Engineer: The target is the Activator of Hsp90 ATPase homologue 1/2-like C-terminal domain-containing protein from Flavobacteriales.

Target sequence: MKQLEFETEINAAPEKVWETMWSAENYGKWTPGHRYEGNWETASEMRFFDKDNNGMYNRVETHIPNRELKMKHLGWIMAGELDPQNWTDSEVTYFFEPTNSGTLLKIEINALDEFVDFYHGYIPKILANIKELAEN

Starting minibinder sequence: SATPEEYEEFLDIVNSVAYTYKRLREAMAAKEAGINVEEAEAELEEAKEIGEEEAAIVEYQLENYDMDDFGQGTLIFLAVKLRNMIKELN

Co-folded model of the target and the binder:
């Protein structure tokens, strides 16, 4: 496991950034072809799918609207079927920190070693997408 | 980016691995329940052999296909999953 941190400054209020990322209307705009199922409640499961019904399912550990979302990774979704994993420390946390000009969006990932290089290539791209959408 | 044929092969391997894992789970459950144990053990052996073939395909696609980010992440996941499955089955 490795702890990874990513961040970007966004010229939009935290409420706007949050809505851009997590509203059902907007989620697929920065993750084209993707969708989610679930209600974001603490202790509930969220399921995240690509267009082929592959993805991940997570337990919500912290949900503070417009400020913080933390999810523990529970396992994979493979062609619509849940595939539970025995991960103890695999998780992601999103922080939406208010600033004088908008939001400092931070993503902290406690990542499996096999995914470290993938995250370094992927996360900056989605941060750029979120920034573009939230600011325009 | 991956060609339409490469993408179709990617979808095929995802579905193949999902089915292999379903067979594995069913055979393990039968063995633990003491139901048709000889047949369950043969099914586990077959799933291991298929899993080894699937792992080679996944590794080839991971190395040679220009998948988008999500497709790349899926191949990494499949490679890890198959490697762990093969280790556990010995």
């Amino acid at each position: 496991m490795k702890q990874l941190e990513f961040e970007t400054e966004i010229n939009a209020a935290p409420e706007k950034v949050w809505e851009t990322m997590w509203s059902a209307e907007n989620y697929g705009k920065w993750t084209p072809g993707h969708r989610y199922e679930g209600n974001w409640e603490t202790a509930s499961e969220m399921r995240f799918f690509d267009k082929d019904n592959n993805g991940m399912y997570n337990r919500v550990e912290t949900h503070i609207p417009n400020r913080e979302l933390k999810m523990k990774h529970l396992g994979w979704i493979m062609a619509g079927e849940l595939d539970p994993q025995n991960w103890t420390d695999s998780e992601v946390t999103y922080f939406f920190e208010p600033t004088n000009s908008g939001t400092l969006l931070k993503i902290e990932i406690n990542a499996l070693d096999e995914f470290v290089d993938f995250y370094h290539g992927y996360i900056p791209k989605i941060l750029a997408n979120i920034k573009e959408l939230a600011e325009n | 980016s991956a060609t339409p044929e490469e993408y179709e092969e990617f979808l095929d391997i995802v579905n193949s691995v999902a089915y292999t894992y379903k067979r594995l789970r069913e055979a393990m459950a039968a063995k633990e329940a003491g139901i048709n144990v000889e047949e369950a053990e043969a099914e586990l052996e077959e799933a291991k052999e298929i899993g080894e073939e699937e792992a080679a395909i996944v590794e080839y696609q991971l190395e040679n296909y220009d998948m988008d980010d999500f497709g790349q992440g899926t191949l990494i996941f499949l490679a890890v999953k198959l490697r762990n499955m093969i280790k556990e089955l010995n």

Analyst: Every structure and binding outcome here is a computed prediction, not a measurement.

Engineer: How's binding affected by K81V in the binder?

Analyst: Negatively, according to the prediction. K81, on helix 3, rests against target M78 and forms a salt bridge with target D83. Valine cannot pair with that acid, which may matter in this design, but the variant's pose is too uncertain to show what happens. The starting design stays as the template, our best so far.

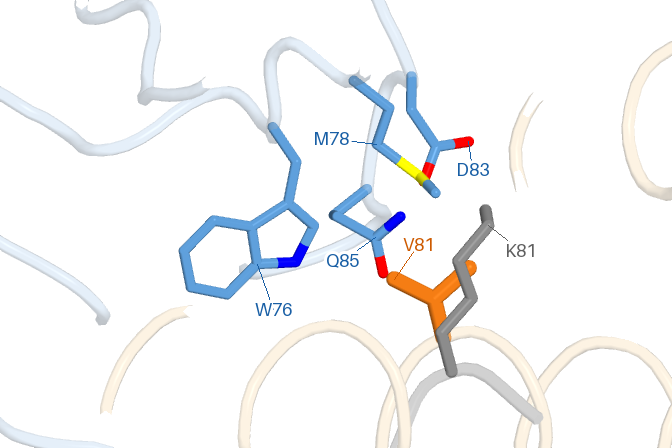
K81V laid onto the earlier pose, with the old side chain gray, the new one orange and target W76, M78, D83 and Q85 blue. Throughout, dashed lines are the polar contacts of just the one model drawn; some don't hold up in repeat predictions, and the text doesn't count them.

Engineer: After F77M, how well does this binder bind?

Analyst: Far better than before, the prediction says. Both side chains reach from helix 3 to target W76 and M78, so flexible methionine may simply fit there better than a rigid ring. Elsewhere, binder F70 gains target Y122 and binder T74 gains target N54, while some contacts lapse, including binder Y7's hydrogen bond to target K51. This becomes the template.

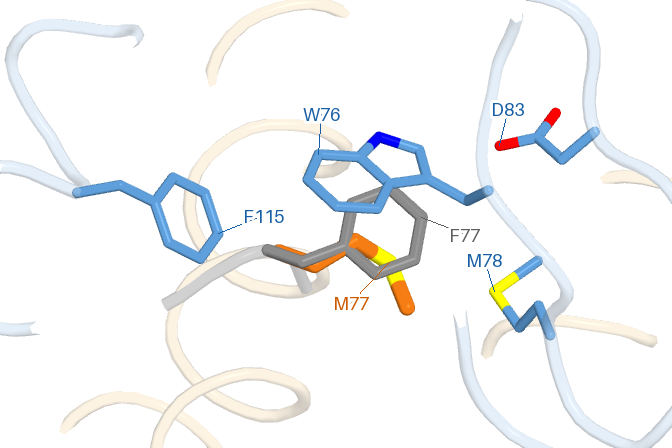
F77M with target W76, M78, D83 and F115.

Engineer: Does the G73F variant still hold onto the target as well as before?

Analyst: Yes, and it is predicted to hold even better. The glycine on helix 3 only grazes target F115 and F118, whereas phenylalanine settles against both and reaches target M56 and W76. The ring probably fills hydrophobic space that glycine leaves empty. G73F joins the template.

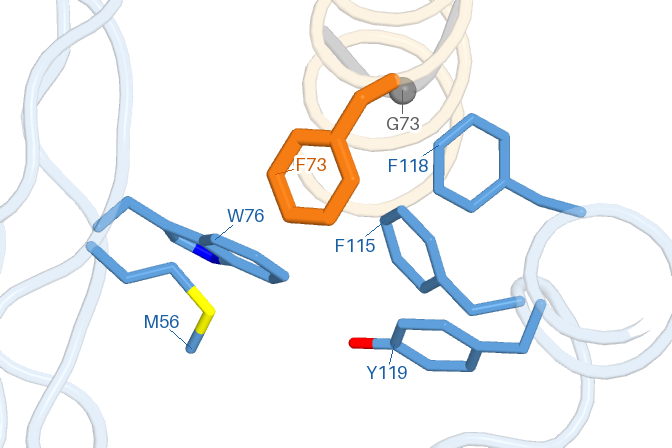
G73F with target M56, W76, F115, F118 and Y119.

Engineer: How would you describe the impact of V80Y on binding?

Analyst: Negligible, going by the prediction. V80 on helix 3 touches target E114. Tyrosine keeps that contact and adds target L112, while helix 1 gains contacts with target M78 and A79. The extra contact brings no clear benefit, so the template keeps valine.

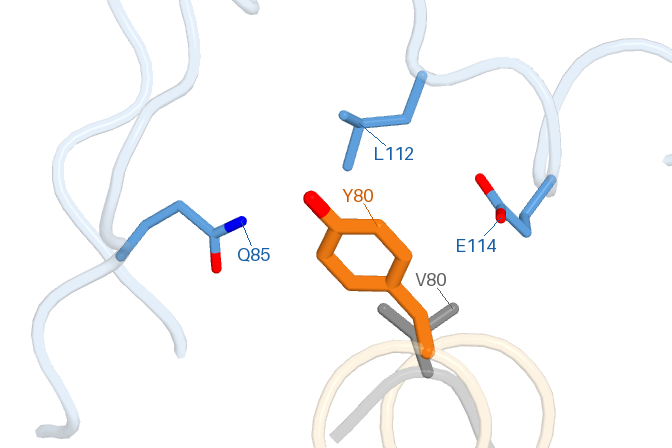
V80Y with target Q85, L112 and E114.

Engineer: How's binding affected by Y21R?

Analyst: Positively, as modelled. The tyrosine on helix 1 has no consistent partner, but arginine lies against target M78 and forms a salt bridge with target D83. Binder R25 also pairs with target E81 and hydrogen-bonds to the backbone of target L82, though binder K81 leaves target M78. Positive charge seems to suit this acidic strand, and Y21R is carried forward.

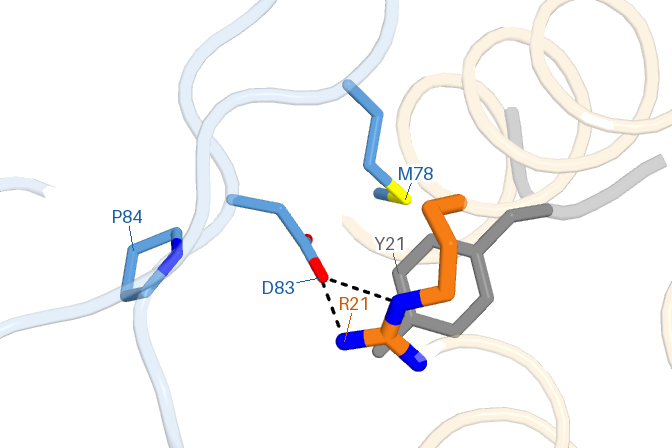
Y21R with target M78, D83 and P84.

Engineer: After F70D/K81A, how well does this binder bind?

Analyst: It is expected to bind better than before. On helix 3, F70 only leans on target H34. Aspartate hydrogen-bonds to that histidine and forms a salt bridge with target K51, despite sitting near the like charge of target D50. Alanine at 81 makes little contact, giving up lysine's packing against target W76 and W87, its bridge to target D83 and its hydrogen bond to the backbone of target P84.

With binder R21 now pairing with that acid, the lysine may be easier to spare, but neither substitution can be credited alone. Both enter the template.

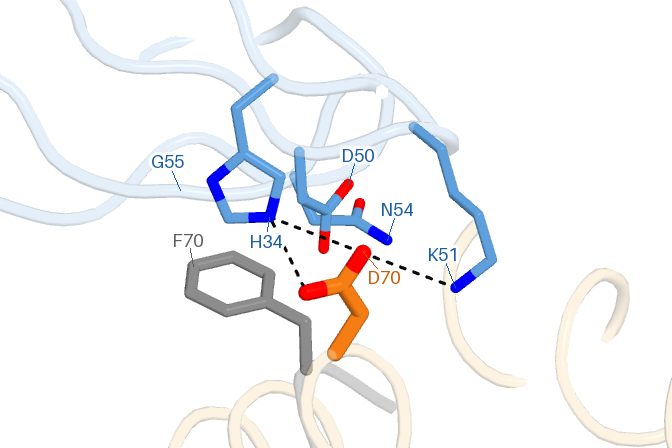
F70D with target H34, D50, K51, N54 and G55.

Engineer: Does the D69W variant still hold onto the target as well as before?

Analyst: Yes, about as well in the prediction. D69 on helix 3 touches target F118 and Y122 and pairs with target K125. Tryptophan lies against all of these and target G121, but loses the salt bridge. Broader packing may just offset the lost charge pair. The template keeps D69.

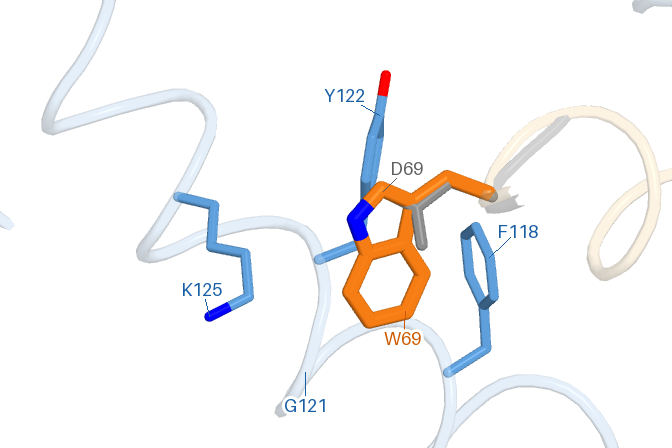
D69W with target F118, G121, Y122 and K125.

Engineer: How would you describe the impact of T74Y on binding?

Analyst: Negative, as computed. T74 on helix 3 touches target N54. Tyrosine keeps that contact, adds target M78 and hydrogen-bonds to the backbone of target I77 and M78. These gains don't explain the decline, though accommodating a bulky ring may carry a cost. Threonine stays.

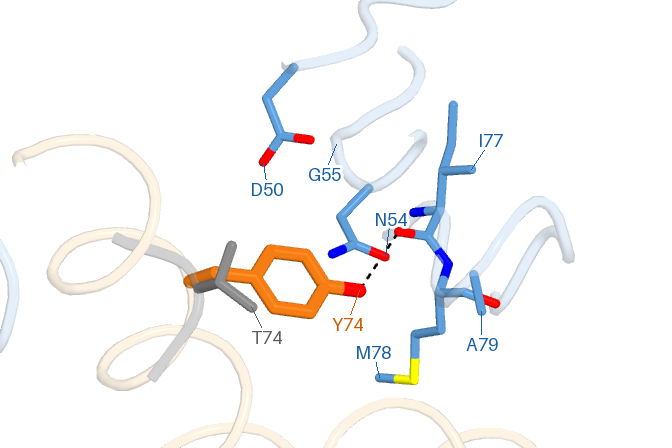
T74Y with target D50, N54, G55, I77, M78 and A79.

Engineer: How's binding affected by E41L/Q72T?

Analyst: Very negatively, the prediction says. Position 41 on helix 2 has no lasting target contact with either side chain. Q72 on helix 3 lies against target F118, and threonine loses that contact. Binder D69 also lets go of that ring, and binder R25 loses target L82 and P84. The shorter, branched residue at 72 is a plausible cause, but this design doesn't separate the substitutions. Neither is kept.

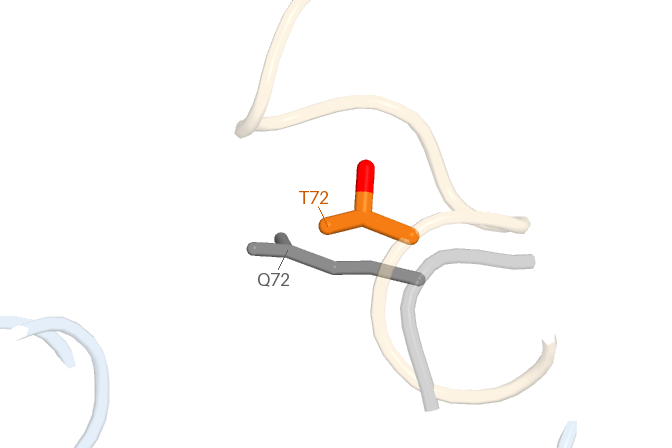
Q72T, with the old binder laid onto the new pose and no target residue close enough to draw.

Engineer: After R21H/T74Y, how well does this binder bind?

Analyst: Less well than the template, by prediction. Histidine hydrogen-bonds to target D83 but lacks arginine's salt bridge and its contact with target M78. Tyrosine again reaches beyond target N54 to the backbone of target I77 and M78. A mostly neutral histidine may suit the acid less, but T74Y is already unfavorable alone, so R21H's share is unclear. The template is unchanged.

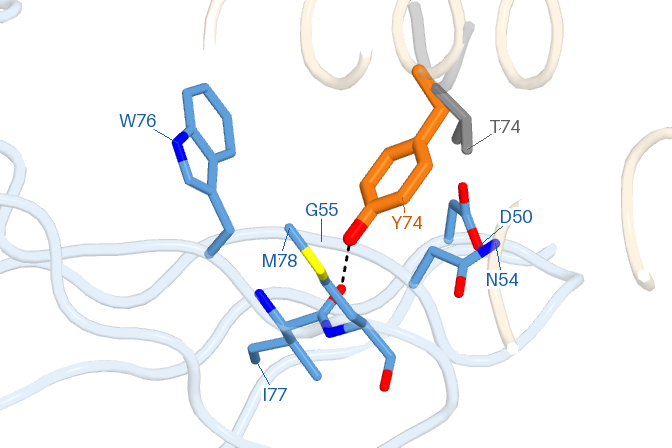
T74Y with target D50, N54, G55, W76, I77 and M78.

Engineer: Does the V14L/A18I variant still hold onto the target as well as before?

Analyst: No, it is predicted to hold on less well. On helix 1, position 14 trades target A79 for target N54, while position 18 stays against target M78. Binder L11, V17 and R21 lose their packing against target D52, M78 and D83, respectively. Together, the larger side chains may disturb how the helix sits. Neither is carried forward.

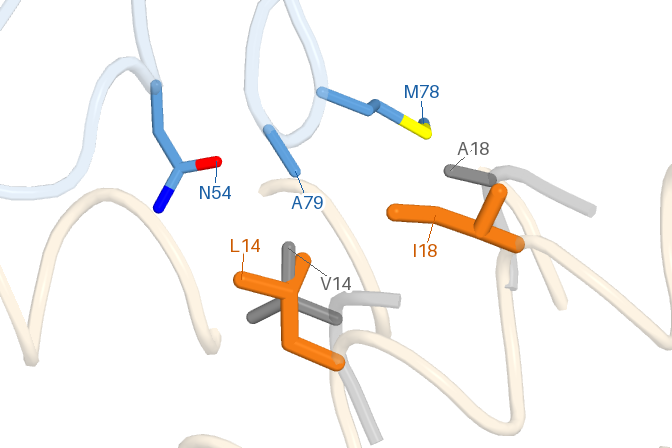
V14L/A18I with target N54, M78 and A79.

Engineer: How would you describe the impact of Q72N on binding?

Analyst: Strongly negative, as modelled. Asparagine keeps glutamine's amide but is one carbon shorter, and the contact with target F118 disappears. The pose shifts: binder D68 gains a salt bridge to target K125, while helix 1 loses contacts with target M78, L82 and D83. Taken with the threonine design, this suggests that reach matters at 72. Glutamine stays.

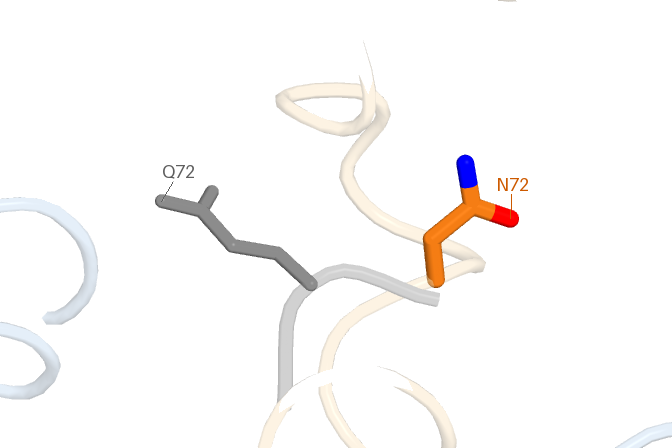
Q72N, with the old binder laid onto the new pose and no target residue near enough to show.

Engineer: How's binding affected by T74S?

Analyst: It isn't, really, in the prediction. Threonine rests against target N54, and serine hydrogen-bonds to it instead, while binder V17 and R21 lose touch with target M78. Either small hydroxyl side chain seems acceptable here, unlike tyrosine. The template keeps T74.

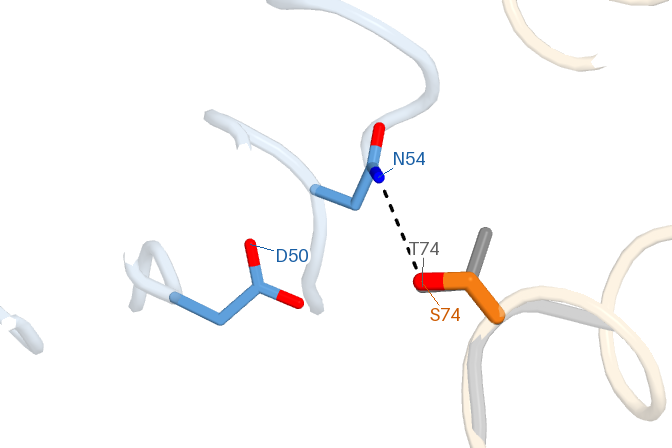
T74S with target D50 and N54.

Engineer: After R83K, how well does this binder bind?

Analyst: It is expected to bind about as well as before. Arginine and lysine both form a salt bridge from helix 3 to target E114, as suits two long, positive side chains. The template keeps R83.

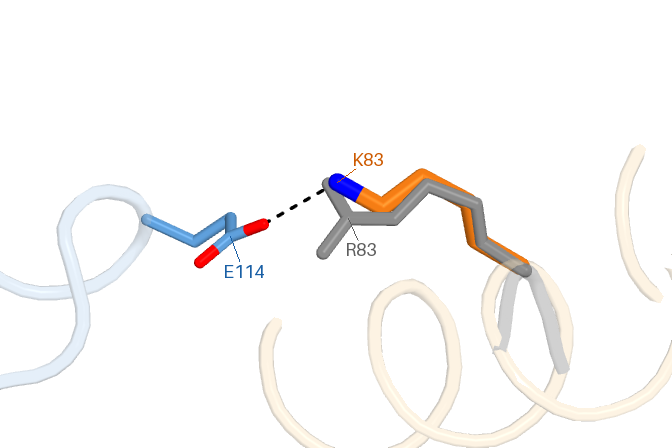
R83K with target E114.

Engineer: Does the I76K variant still hold onto the target as well as before?

Analyst: Yes, about as well, as computed. I76 on helix 3 touches target E114, F115 and F118. Lysine retains only target F115, while binder R83 adds packing against target E114. Lysine's hydrocarbon stem may stand in for part of the isoleucine. The template is unchanged.

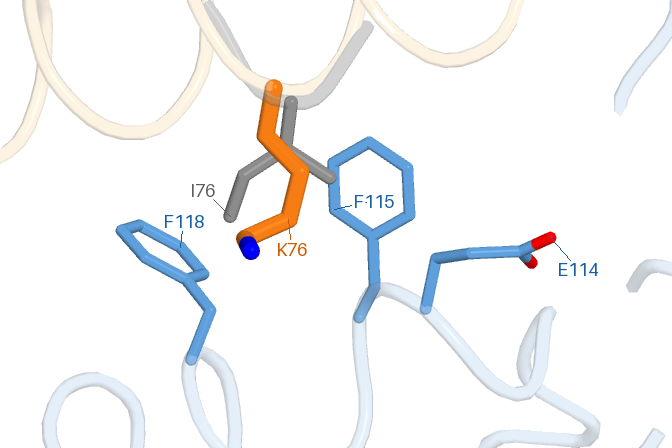
I76K with target E114, F115 and F118.

Engineer: How would you describe the impact of I76V/R83N on binding?

Analyst: Negligible, the prediction suggests. Valine keeps target E114 and F115 but no longer reaches target F118, and asparagine gives up the salt bridge to target E114. Binder V14 gains contact with target M78 as binder R21 loses it. Neither that salt bridge nor isoleucine's full bulk appears essential. The template stays as it is.

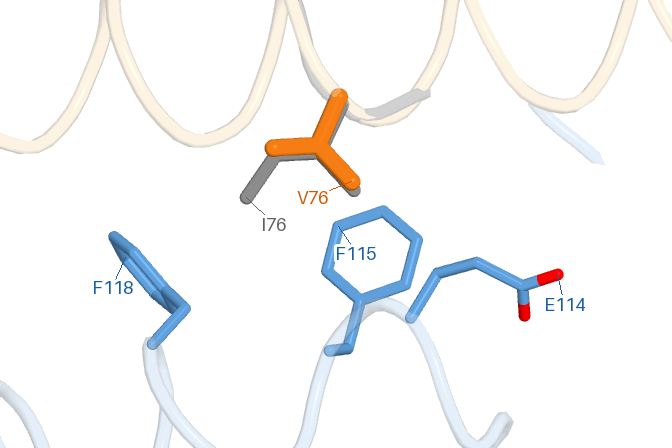
I76V with target E114, F115 and F118.

Engineer: How's binding affected by Q72E?

Analyst: Hardly at all, as modelled. Glutamate matches glutamine's length and still lies against target F118. Since the shorter asparagine and threonine both lose that contact, length probably matters more here than keeping a neutral amide. Q72 remains in the template.

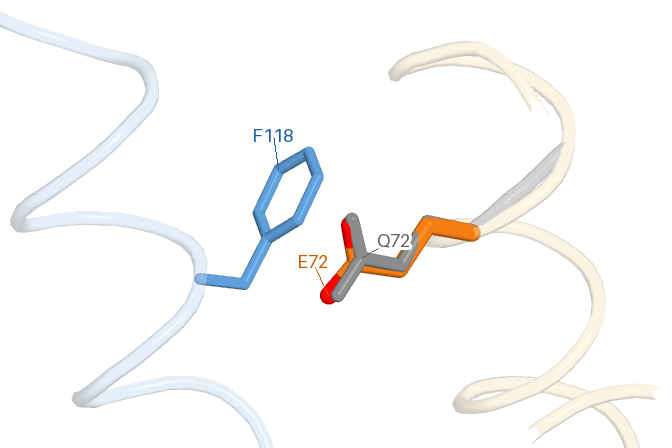
Q72E with target F118.

Engineer: After A18E/A81L, how well does this binder bind?

Analyst: About as well as before, by prediction. Glutamate on helix 1 keeps alanine's contact with target M78 and also meets target E81, a like charge. On helix 3, leucine settles against target M78, which alanine only brushes. Binder D70 gains a hydrogen bond to the backbone of target K51, while binder R25 loses its bond to target L82. Gains and losses may cancel, and neither substitution is kept.

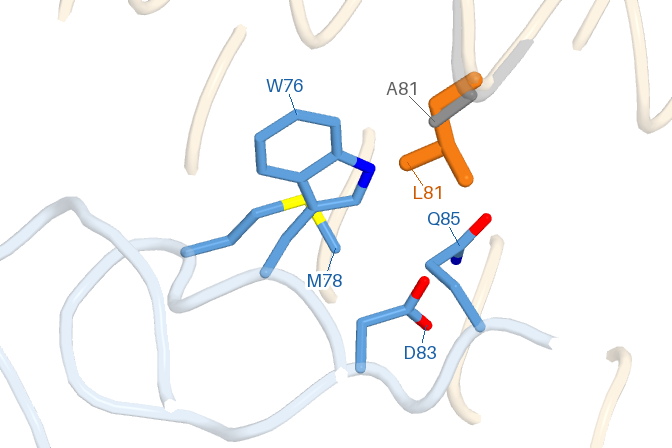
A81L with target W76, M78, D83 and Q85.

Engineer: Which design is best overall?

Analyst: The template carrying Y21R/F70D/G73F/F77M/K81A. It is predicted to bind far better than the start, and its interface is modelled with confidence.

Its sequence: SATPEEYEEFLDIVNSVAYTRKRLREAMAAKEAGINVEEAEAELEEAKEIGEEEAAIVEYQLENYDMDDDGQFTLIMLAVALRNMIKELN

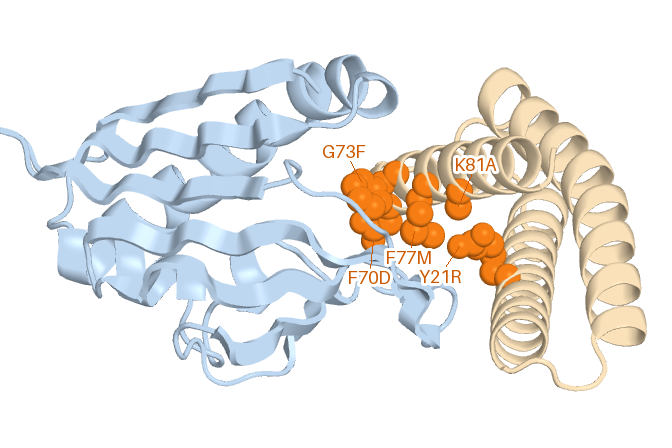
The whole final complex, with the target pale blue, the binder pale orange and the side chains that differ from the start as orange spheres.

Engineer: What does this target want from a binder?

Analyst: The predictions favor a hydrophobic center on helix 3, with phenylalanine at 73 against target M56, W76, F115 and F118, and methionine at 77 against target W76 and M78. Beside it, they favor glutamine or glutamate at 72, long enough to reach target F118, and a small hydroxyl side chain at 74 next to target N54.

Around that center, they favor complementary charges, with binder R21 and R25 facing target D83 and E81. Aspartate at binder position 70, near target H34 and K51, is favored in combination with alanine at 81. Binder positions 69, 76, 80 and 83 tolerate the substitutions tried, without clear gain.

They argue against shortening the binder's side chain at 72, placing tyrosine at 74, or enlarging 14 and 18 together. Valine at 81 is also unfavorable, at least in the starting design. Added contacts alone do not guarantee better predicted binding.